# Substitutions in a nanobody directed at a bacterial LysR-type protein

The surface that the binder covered was largely helical, with a patch of nonpolar and aromatic side chains lying beside a charged stretch rich in arginine and lysine. It belonged to a bacterial HTH LysR-type domain-containing protein, of which the sequence below may represent only one domain.

Target: MDIDIRIMLRDQDGESFMGIGLMWLLAGIDKHRSISRAAREMDLSYPKALRMIKNVESGLGHAVVVRRKGGSEHGGAELTAFGQDFLRRYDRMQQRIKRFAVDAFKKAFAKPLADSDSD

Starting nanobody (VHH): QVQLVESGGGLVQAGGSLKVSCAASGRTSNIKHAAWFRQAPGKEREFVSGITYFGTAEYADSVKGRFTISRDNTKNTVSLQMDSLKPEDTAVYYCAASKNLDTTLFNPRDYDYWGQGTQVTVSS

Backbone model:
Amino acid sequence: MDIDIRIMLRDQDGESFMGIGLMWLLAGIDKHRSISRAAREMDLSYPKALRMIKNVESGLGHAVVVRRKGGSEHGGAELTAFGQDFLRRYDRMQQRIKRFAVDAFKKAFAKPLADSDSD
Amino acid sequence: QVQLVESGGGLVQAGGSLKVSCAASGRTSNIKHAAWFRQAPGKEREFVSGITYFGTAEYADSVKGRFTISRDNTKNTVSLQMDSLKPEDTAVYYCAASKNLDTTLFNPRDYDYWGQGTQVTVSS
Repeated sequence: MDIDIRIMLRDQDGESFMGIGLMWLLAGIDKHRSISRAAREMDLSYPKALRMIKNVESGLGHAVVVRRKGGSEHGGAELTAFGQDFLRRYDRMQQRIKRFAVDAFKKAFAKPLADSDSD
Repeated sequence: QVQLVESGGGLVQAGGSLKVSCAASGRTSNIKHAAWFRQAPGKEREFVSGITYFGTAEYADSVKGRFTISRDNTKNTVSLQMDSLKPEDTAVYYCAASKNLDTTLFNPRDYDYWGQGTQVTVSS
């Protein structure tokens, strides 16, 4: 038995705007400097990737991705300084929550439930 | 399809320093989080240090302040600088890498790829 934790950020209206799918997309943009290549790596359409970016930017109230100056039709892009800071904070928060949750789970189930019933 | 190879292990006196490195080859685009684990004789494998794709580093309490993890995603390398070494740091050090962003750094079950290990021996 193990624990699986899913973390999502919600806006004031309770709508989710950030989760693991967007982390993958933004990681790909950081890596490839290209929205289209990042989307392709995830098997996402380019329009879907743009909607995901727009959704997180609306939820945060700031741009997370910026087109490179003089960009090409191949979608030169990079993370903004705000986007990089947000990702670092989100990443750090996520790791702390998951560590705490695994420790709490292990303490709660230190004794196997099935062994008590079997005997 | 990912191969991890550790290097830089050896014999060092207590108080000394050593740097271990991990080079990845193959489908390295799959690599997300990376970590170092170690195993001493008669003990279980334990977490030493990990680093996320985005640069968040974590350390076991026993090494915090003495060890520094770093990574270069363009060269597909992960390094562990080990300073102020103690005899209790003697172990085989294993490089590990995950293909999933949505995992912990410290749980060995979360890692998909493992190196063969490099021996670090700290004499008193």

All structures and binding effects described here were inferred by computation, and none was observed experimentally. Residues are numbered sequentially along each chain, without an antibody numbering scheme. Each candidate was made from, and compared with, the best design at that point, termed the parent sequence. Substituted residues always belong to the binder.

## 1. Positions 29 and 58

The first candidate changed serine 29 to aspartate in CDR1 and glutamate 58 to aspartate in CDR2. Ser29 had only grazed target Lys31 and Glu41, while Glu58 formed a salt bridge with target Arg99. As far as predicted binding went, the pair was beneficial, and it entered the parent sequence.

Asp29 lay against Lys31 and made a backbone hydrogen bond with it, and Asp58 rested on Arg99 while keeping the salt bridge. Either may have helped, even though binder Lys32 now approached the like charge of Lys31.

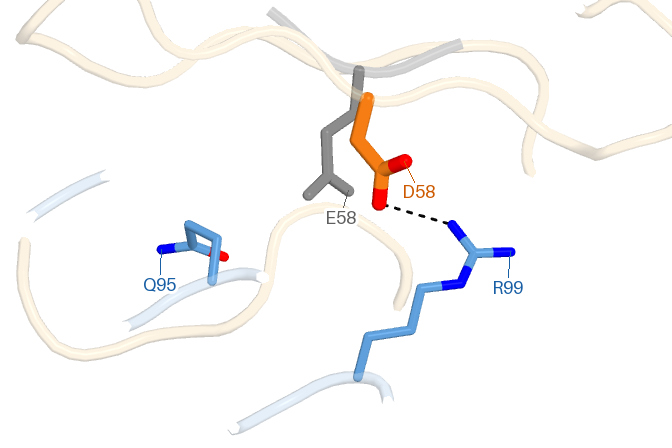
Glutamate 58 to aspartate near Gln95 and Arg99, with the old side chain gray, the new one orange and target residues blue. Dashes in these pictures mark polar contacts in a single prediction; the discussion ignores those that don't recur across predictions.

## 2. Positions 53 and 109

Tyrosine 53 to phenylalanine in CDR2 was combined with arginine 109 to histidine in CDR3. Tyr53 had rested on target Ala27, and Arg109 had formed a salt bridge with target Asp2. The computed verdict was a much poorer binder.

Phe53 still met Ala27, but His109 found no lasting partner, and binder Asp29 lost its hydrogen bond to Lys31. Histidine is mostly uncharged at neutral pH, so the broken salt bridge was a plausible cause, although the missing tyrosine hydroxyl could also have mattered.

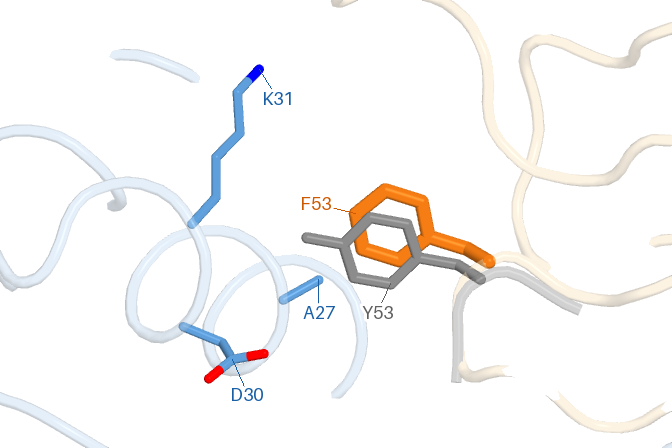
Tyrosine 53 to phenylalanine, with target Ala27, Asp30 and Lys31.

## 3. Positions 54 and 102

This candidate changed phenylalanine 54 to alanine in CDR2 and aspartate 102 to methionine in CDR3. Phe54 had lain against target Met23, Ala27, Leu87 and Asp91; Asp102 had touched target Ile20 and formed a salt bridge with Lys98. The substitutions yielded a binder predicted to grip far less firmly than the parent sequence.

No reliable placement on the target emerged. Removing a large nonpolar ring and a charge pair together was presumably too costly, but their shares could not be separated.

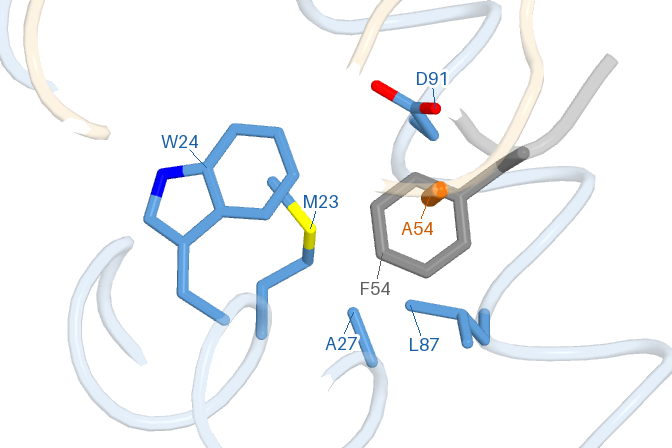
Phenylalanine 54 to alanine, with target Met23, Trp24, Ala27, Leu87 and Asp91.

## 4. Position 102

Aspartate 102 to proline altered the residue that touched target Ile20 and paired with Lys98. Under this substitution, modelled binding was worse.

Pro102 lay against target Trp24 instead, and binder Thr103 lost its backbone hydrogen bond to target Gln95. Proline has no charge and constrains the backbone, so it probably both forfeited the salt bridge and disturbed the loop.

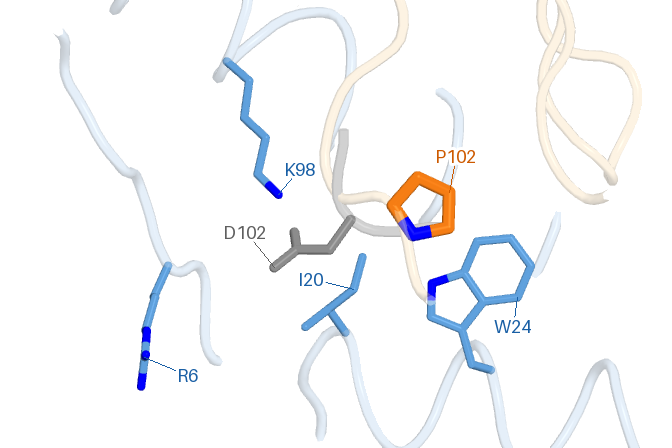
Aspartate 102 to proline, with target Arg6, Ile20, Trp24 and Lys98.

## 5. Position 54

Phenylalanine 54 to valine replaced the ring that spanned target Met23, Ala27, Leu87 and Asp91. The predicted grip of this variant loosened.

Val54 reached only Leu87 and Asp91. Binder Tyr53 and Leu105 gained contact with target Lys31 and Gln95 respectively, while Asp29 lost its hydrogen bond. Valine, though hydrophobic, appeared too short to cover the patch.

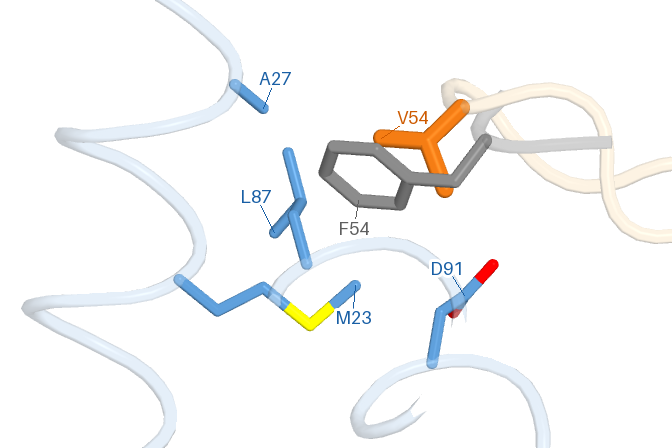
Phenylalanine 54 to valine, with target Met23, Ala27, Leu87 and Asp91.

## 6. Position 53

Tyrosine 53, which rested on target Ala27, was changed to tryptophan. For predicted binding, the substitution was detrimental.

Trp53 lay against target Lys31 and no longer met Ala27. The larger ring system may have been unable to settle where tyrosine had.

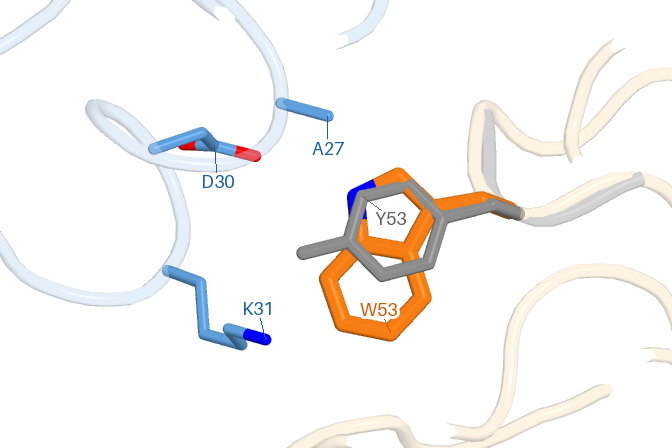
Tyrosine 53 to tryptophan, with target Ala27, Asp30 and Lys31.

## 7. Position 52

Threonine 52 to serine removed a methyl group from a CDR2 residue that hydrogen-bonded to target Asp91 and touched both Asp91 and Gln95. The computed assessment was a better binder, which became the parent sequence.

Ser52 kept the hydrogen bond but gave up the other contacts, and binder Leu105 now rested on Gln95. The hydroxyl thus seemed to be the useful feature, although the contacts did not clearly explain the gain.

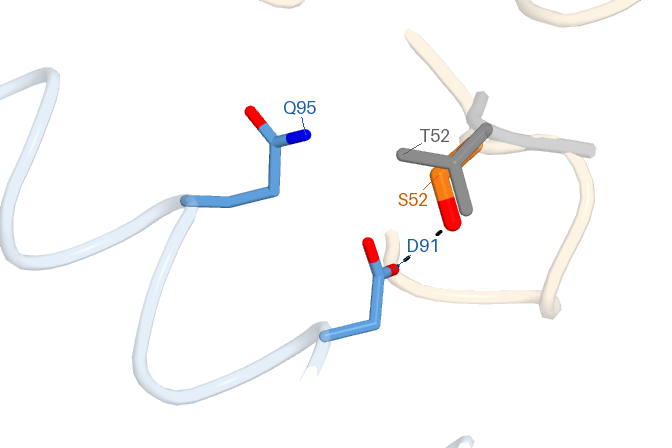
Threonine 52 to serine, with target Asp91 and Gln95.

## 8. Position 56

Threonine 56 in CDR2 was changed to leucine. It had hydrogen-bonded to target Asp91 and the backbone of Arg92, and lain against Arg92 and Gln95. The resulting binder was expected to hold the target far less firmly.

Leu56 still touched Arg92 and Gln95 but, lacking a hydroxyl, lost the hydrogen bonds. Binder Asp58 also ceased to rest on Arg99, though Asp102 gained a backbone hydrogen bond to Lys98. Nonpolar contact apparently could not replace polar anchoring here.

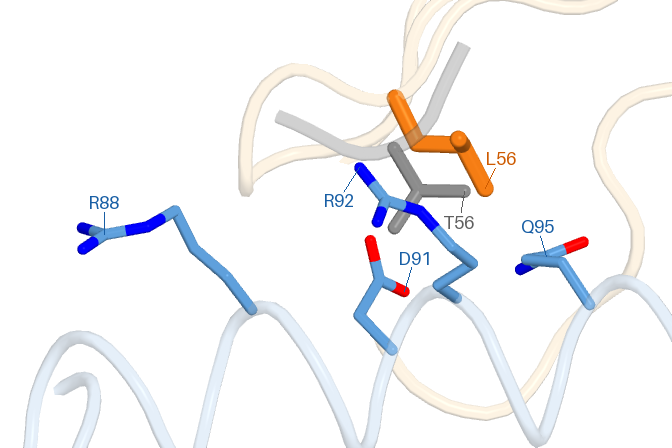
Threonine 56 to leucine, with target Arg88, Asp91, Arg92 and Gln95.

## 9. Position 54

Phenylalanine 54 to tryptophan enlarged the ring lying on target Met23, Ala27, Leu87 and Asp91. Predicted binding was essentially unaffected, and the parent sequence was retained.

Trp54 covered the same residues, and binder Tyr53 gained a hydrogen bond to target Asp30. The patch seemed to accept a larger aromatic group without rewarding it.

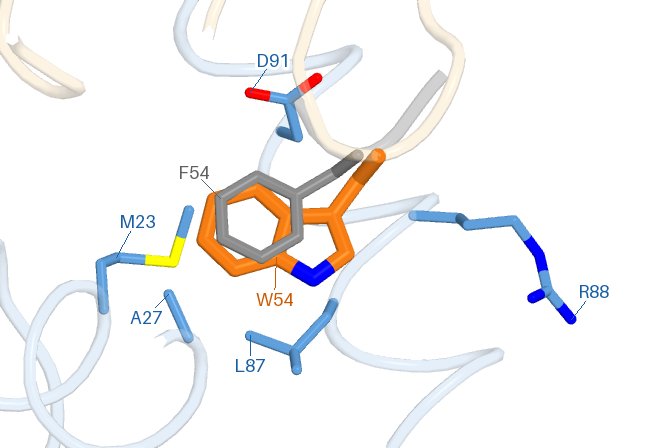
Phenylalanine 54 to tryptophan, with target Met23, Ala27, Leu87, Arg88 and Asp91.

## 10. Position 105

Leucine 105, a CDR3 residue resting on target Gln95, was changed to tryptophan. The modelled grip loosened greatly.

Trp105 kept that contact and added a hydrogen bond to Gln95, while binder Asn100 and Leu101 gained contact with target Trp24 and Met23 respectively. However, binder Thr56 lost both Gln95 and its hydrogen bond to the Arg92 backbone. The bulky ring may have gained its contacts by unsettling more valuable ones.

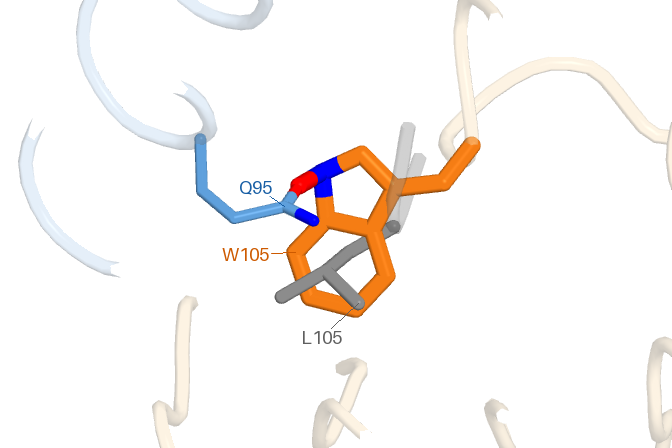
Leucine 105 to tryptophan beside target Gln95, with the old binder superposed on the new pose.

## 11. Position 105

Leucine 105 to phenylalanine placed a smaller aromatic ring at the same contact with target Gln95. In terms of predicted binding, it was detrimental.

Phe105 still touched Gln95, and binder Asp61 gained a salt bridge with target Arg99, but binder Phe106 lost target Val102. Both rings tried here had cost other residues their contacts, suggesting that leucine fitted the space better.

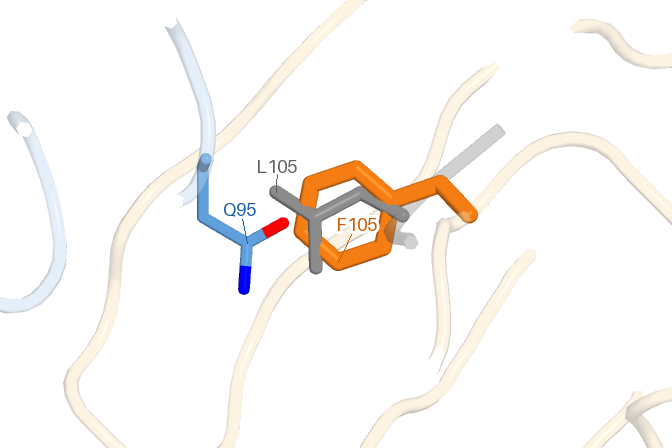
Leucine 105 to phenylalanine, with target Gln95.

## 12. Position 32

Lysine 32 in CDR1 was changed to tyrosine. The lysine had lain on target Trp24, close to the positive charge of target Lys31. This candidate was predicted to be a better binder and became the parent sequence.

Tyr32 rested on both Trp24 and Lys31. Binder Tyr53 gained a hydrogen bond to target Asp30 and contact with Lys31, and Leu101 reached Met23. The neutral ring probably relieved repulsion while offering a flat surface to both target side chains.

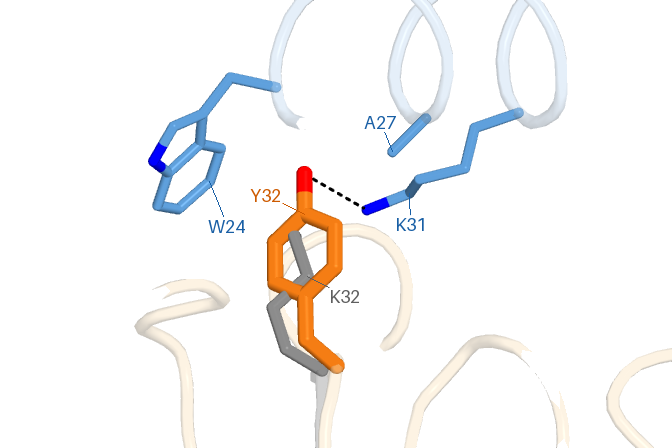
Lysine 32 to tyrosine, with target Trp24, Ala27 and Lys31.

## 13. Position 101

Leucine 101 to tyrosine altered a CDR3 residue lying on target Met23 and Trp24. It yielded a binder expected to grip about as firmly as the parent sequence, and was not adopted.

Tyr101 additionally reached target Ala27 and Asp91, hydrogen-bonding to the latter, and binder Tyr32 gained contact with Ala27 and Gly28 and a hydrogen bond to Glu41. Meanwhile, binder Phe54 lost Asp91 and Asp29 lost its hydrogen bond to Lys31. Gains and losses may have cancelled.

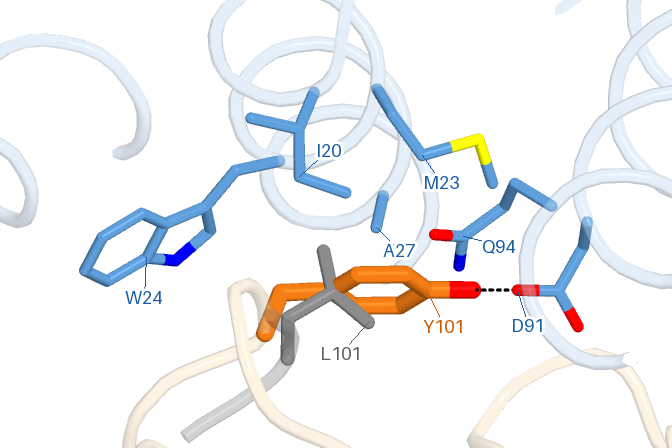
Leucine 101 to tyrosine, with target Ile20, Met23, Trp24, Ala27, Asp91 and Gln94.

## 14. Position 58

Aspartate 58 to glutamate restored the starting residue at the salt bridge with target Arg99. Under this reversal, computed binding was about the same, and aspartate was kept.

Glu58 formed the same salt bridge, so charge appeared to matter more than length. This hinted that Asp29 had driven the first candidate's gain, although the binder had since changed elsewhere.

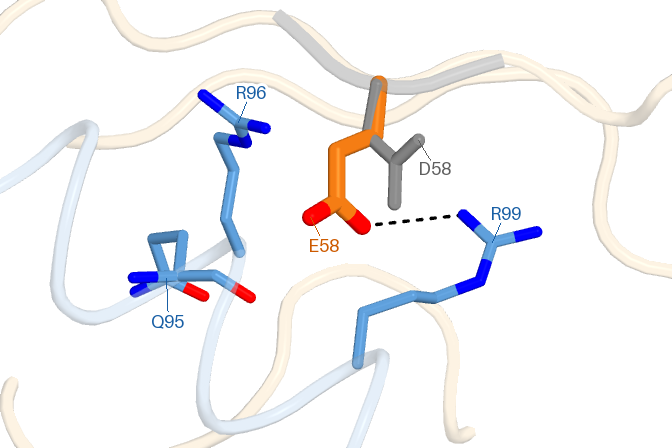
Aspartate 58 to glutamate, with target Gln95, Arg96 and Arg99.

## 15. Positions 54 and 106

Phenylalanine 54 to leucine was paired with phenylalanine 106 to glutamate in CDR3. Phe54 had covered target Met23, Ala27, Leu87 and Asp91, and Phe106 had rested on target Arg99 and Val102. The predicted grip of the variant loosened.

Leu54, like valine, reached only Leu87 and Asp91, while Glu106 lost its partners and approached the like charge of target Asp103. Binder Tyr53 also lost Asp30 and Lys31. Either substitution could have been responsible.

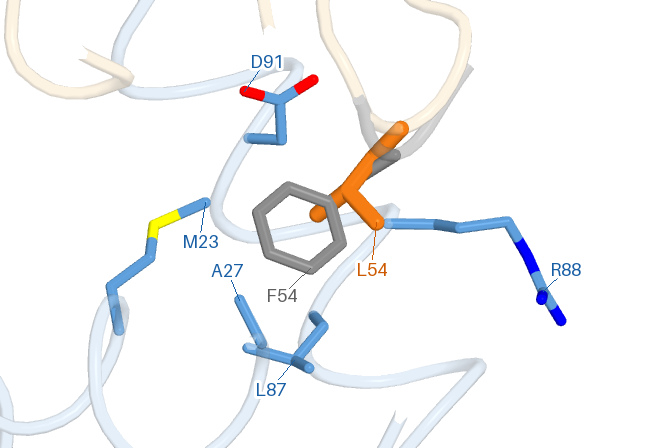
Phenylalanine 54 to leucine, with target Met23, Ala27, Leu87, Arg88 and Asp91.

## 16. Positions 100 and 106

Asparagine 100 to serine, in CDR3, accompanied phenylalanine 106 to glutamate. Asn100 had only brushed target Trp24, whereas Phe106 lay on target Arg99 and Val102. As far as modelled binding went, the combination was detrimental.

Ser100 remained marginal to Trp24. Glu106 touched Arg99 without forming a salt bridge and lost Val102, while binder Thr104 gained contact with target Lys98. The lost nonpolar contact may have contributed, but neither change was isolated.

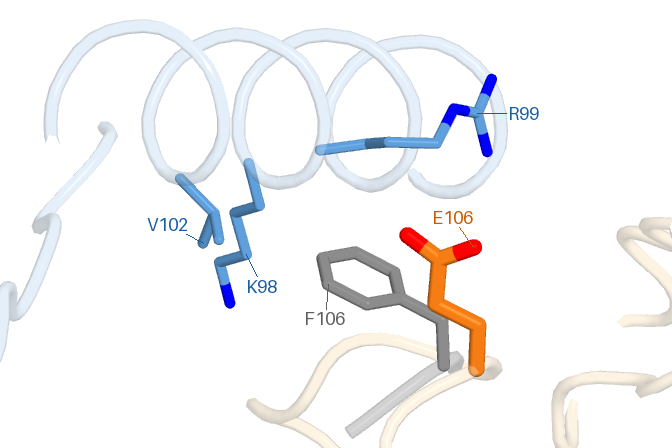
Phenylalanine 106 to glutamate, with target Lys98, Arg99 and Val102.

## 17. Position 52

Serine 52 to threonine returned the methyl group to the residue hydrogen-bonded to target Asp91. The computation indicated a roughly neutral change, and serine was kept.

Thr52 retained the bond and again touched Asp91 and Gln95, while binder Leu105 lost Gln95. Serine's earlier advantage did not recur, so it may have depended on the surrounding sequence.

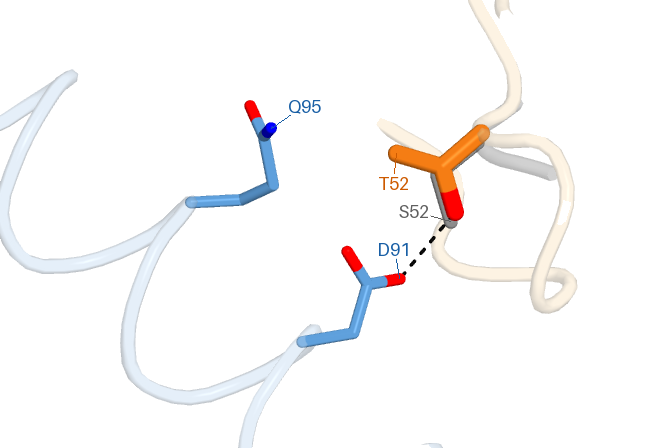
Serine 52 to threonine, with target Asp91 and Gln95.

## 18. Positions 52 and 106

Serine 52 to threonine was combined with phenylalanine 106 to glutamate. Ser52 had hydrogen-bonded to target Asp91, and Phe106 had rested on target Arg99 and Val102. The pair yielded a binder predicted to grip about as firmly as the parent sequence, which was retained.

Thr52 kept the bond and touched Asp91 and Gln95, and Glu106 touched only Arg99. Binder Thr104 gained Lys98, while Leu105 lost Gln95. Because threonine alone had been neutral, glutamate seemed tolerable here, which cautioned against blaming it alone for the earlier losses.

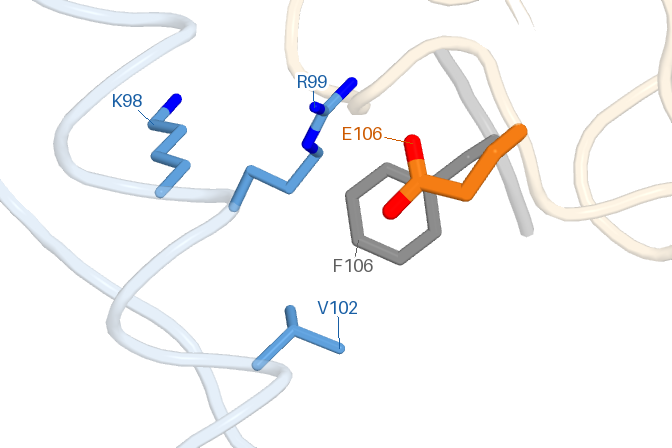
Phenylalanine 106 to glutamate in the Thr52 background, with target Lys98, Arg99 and Val102.

## The resulting design and the preferences of the target

The best design was candidate 12, which carried serine 29 to aspartate, lysine 32 to tyrosine, threonine 52 to serine and glutamate 58 to aspartate. It was predicted to bind far better than the starting nanobody, with a confidently modelled interface.

Final sequence: QVQLVESGGGLVQAGGSLKVSCAASGRTDNIYHAAWFRQAPGKEREFVSGISYFGTADYADSVKGRFTISRDNTKNTVSLQMDSLKPEDTAVYYCAASKNLDTTLFNPRDYDYWGQGTQVTVSS

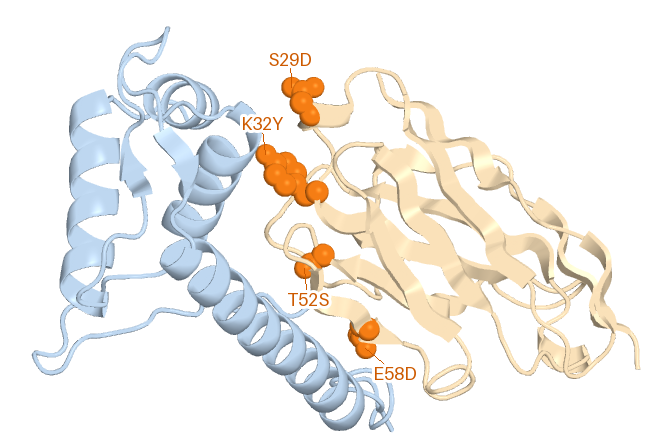
The final complex, with the target pale blue, the binder pale orange and side chains that differ from the start as orange spheres.

On the nonpolar patch, the predictions favored a large aromatic residue at binder position 54, reaching target Met23, Ala27 and Leu87. They also favored tyrosines at 32 and 53 along target Trp24, Ala27 and Lys31, and accepted leucine or tyrosine at 101. Around target Asp91 and Gln95, they favored small hydroxyl side chains at 52 and 56 and leucine at 105. The preferred design met target Arg99 and Lys98 with acidic residues at 58 and 102, and target Asp2 with Arg109. Its Asp29 and Phe106 were less certain requirements.

The predictions argued against lysine at 32 beside target Lys31, smaller aliphatic residues at 54, tryptophan at 53, leucine at 56, proline at 102 and aromatic rings at 105. New contacts brought no predicted benefit when they came at the expense of those already anchoring the loops.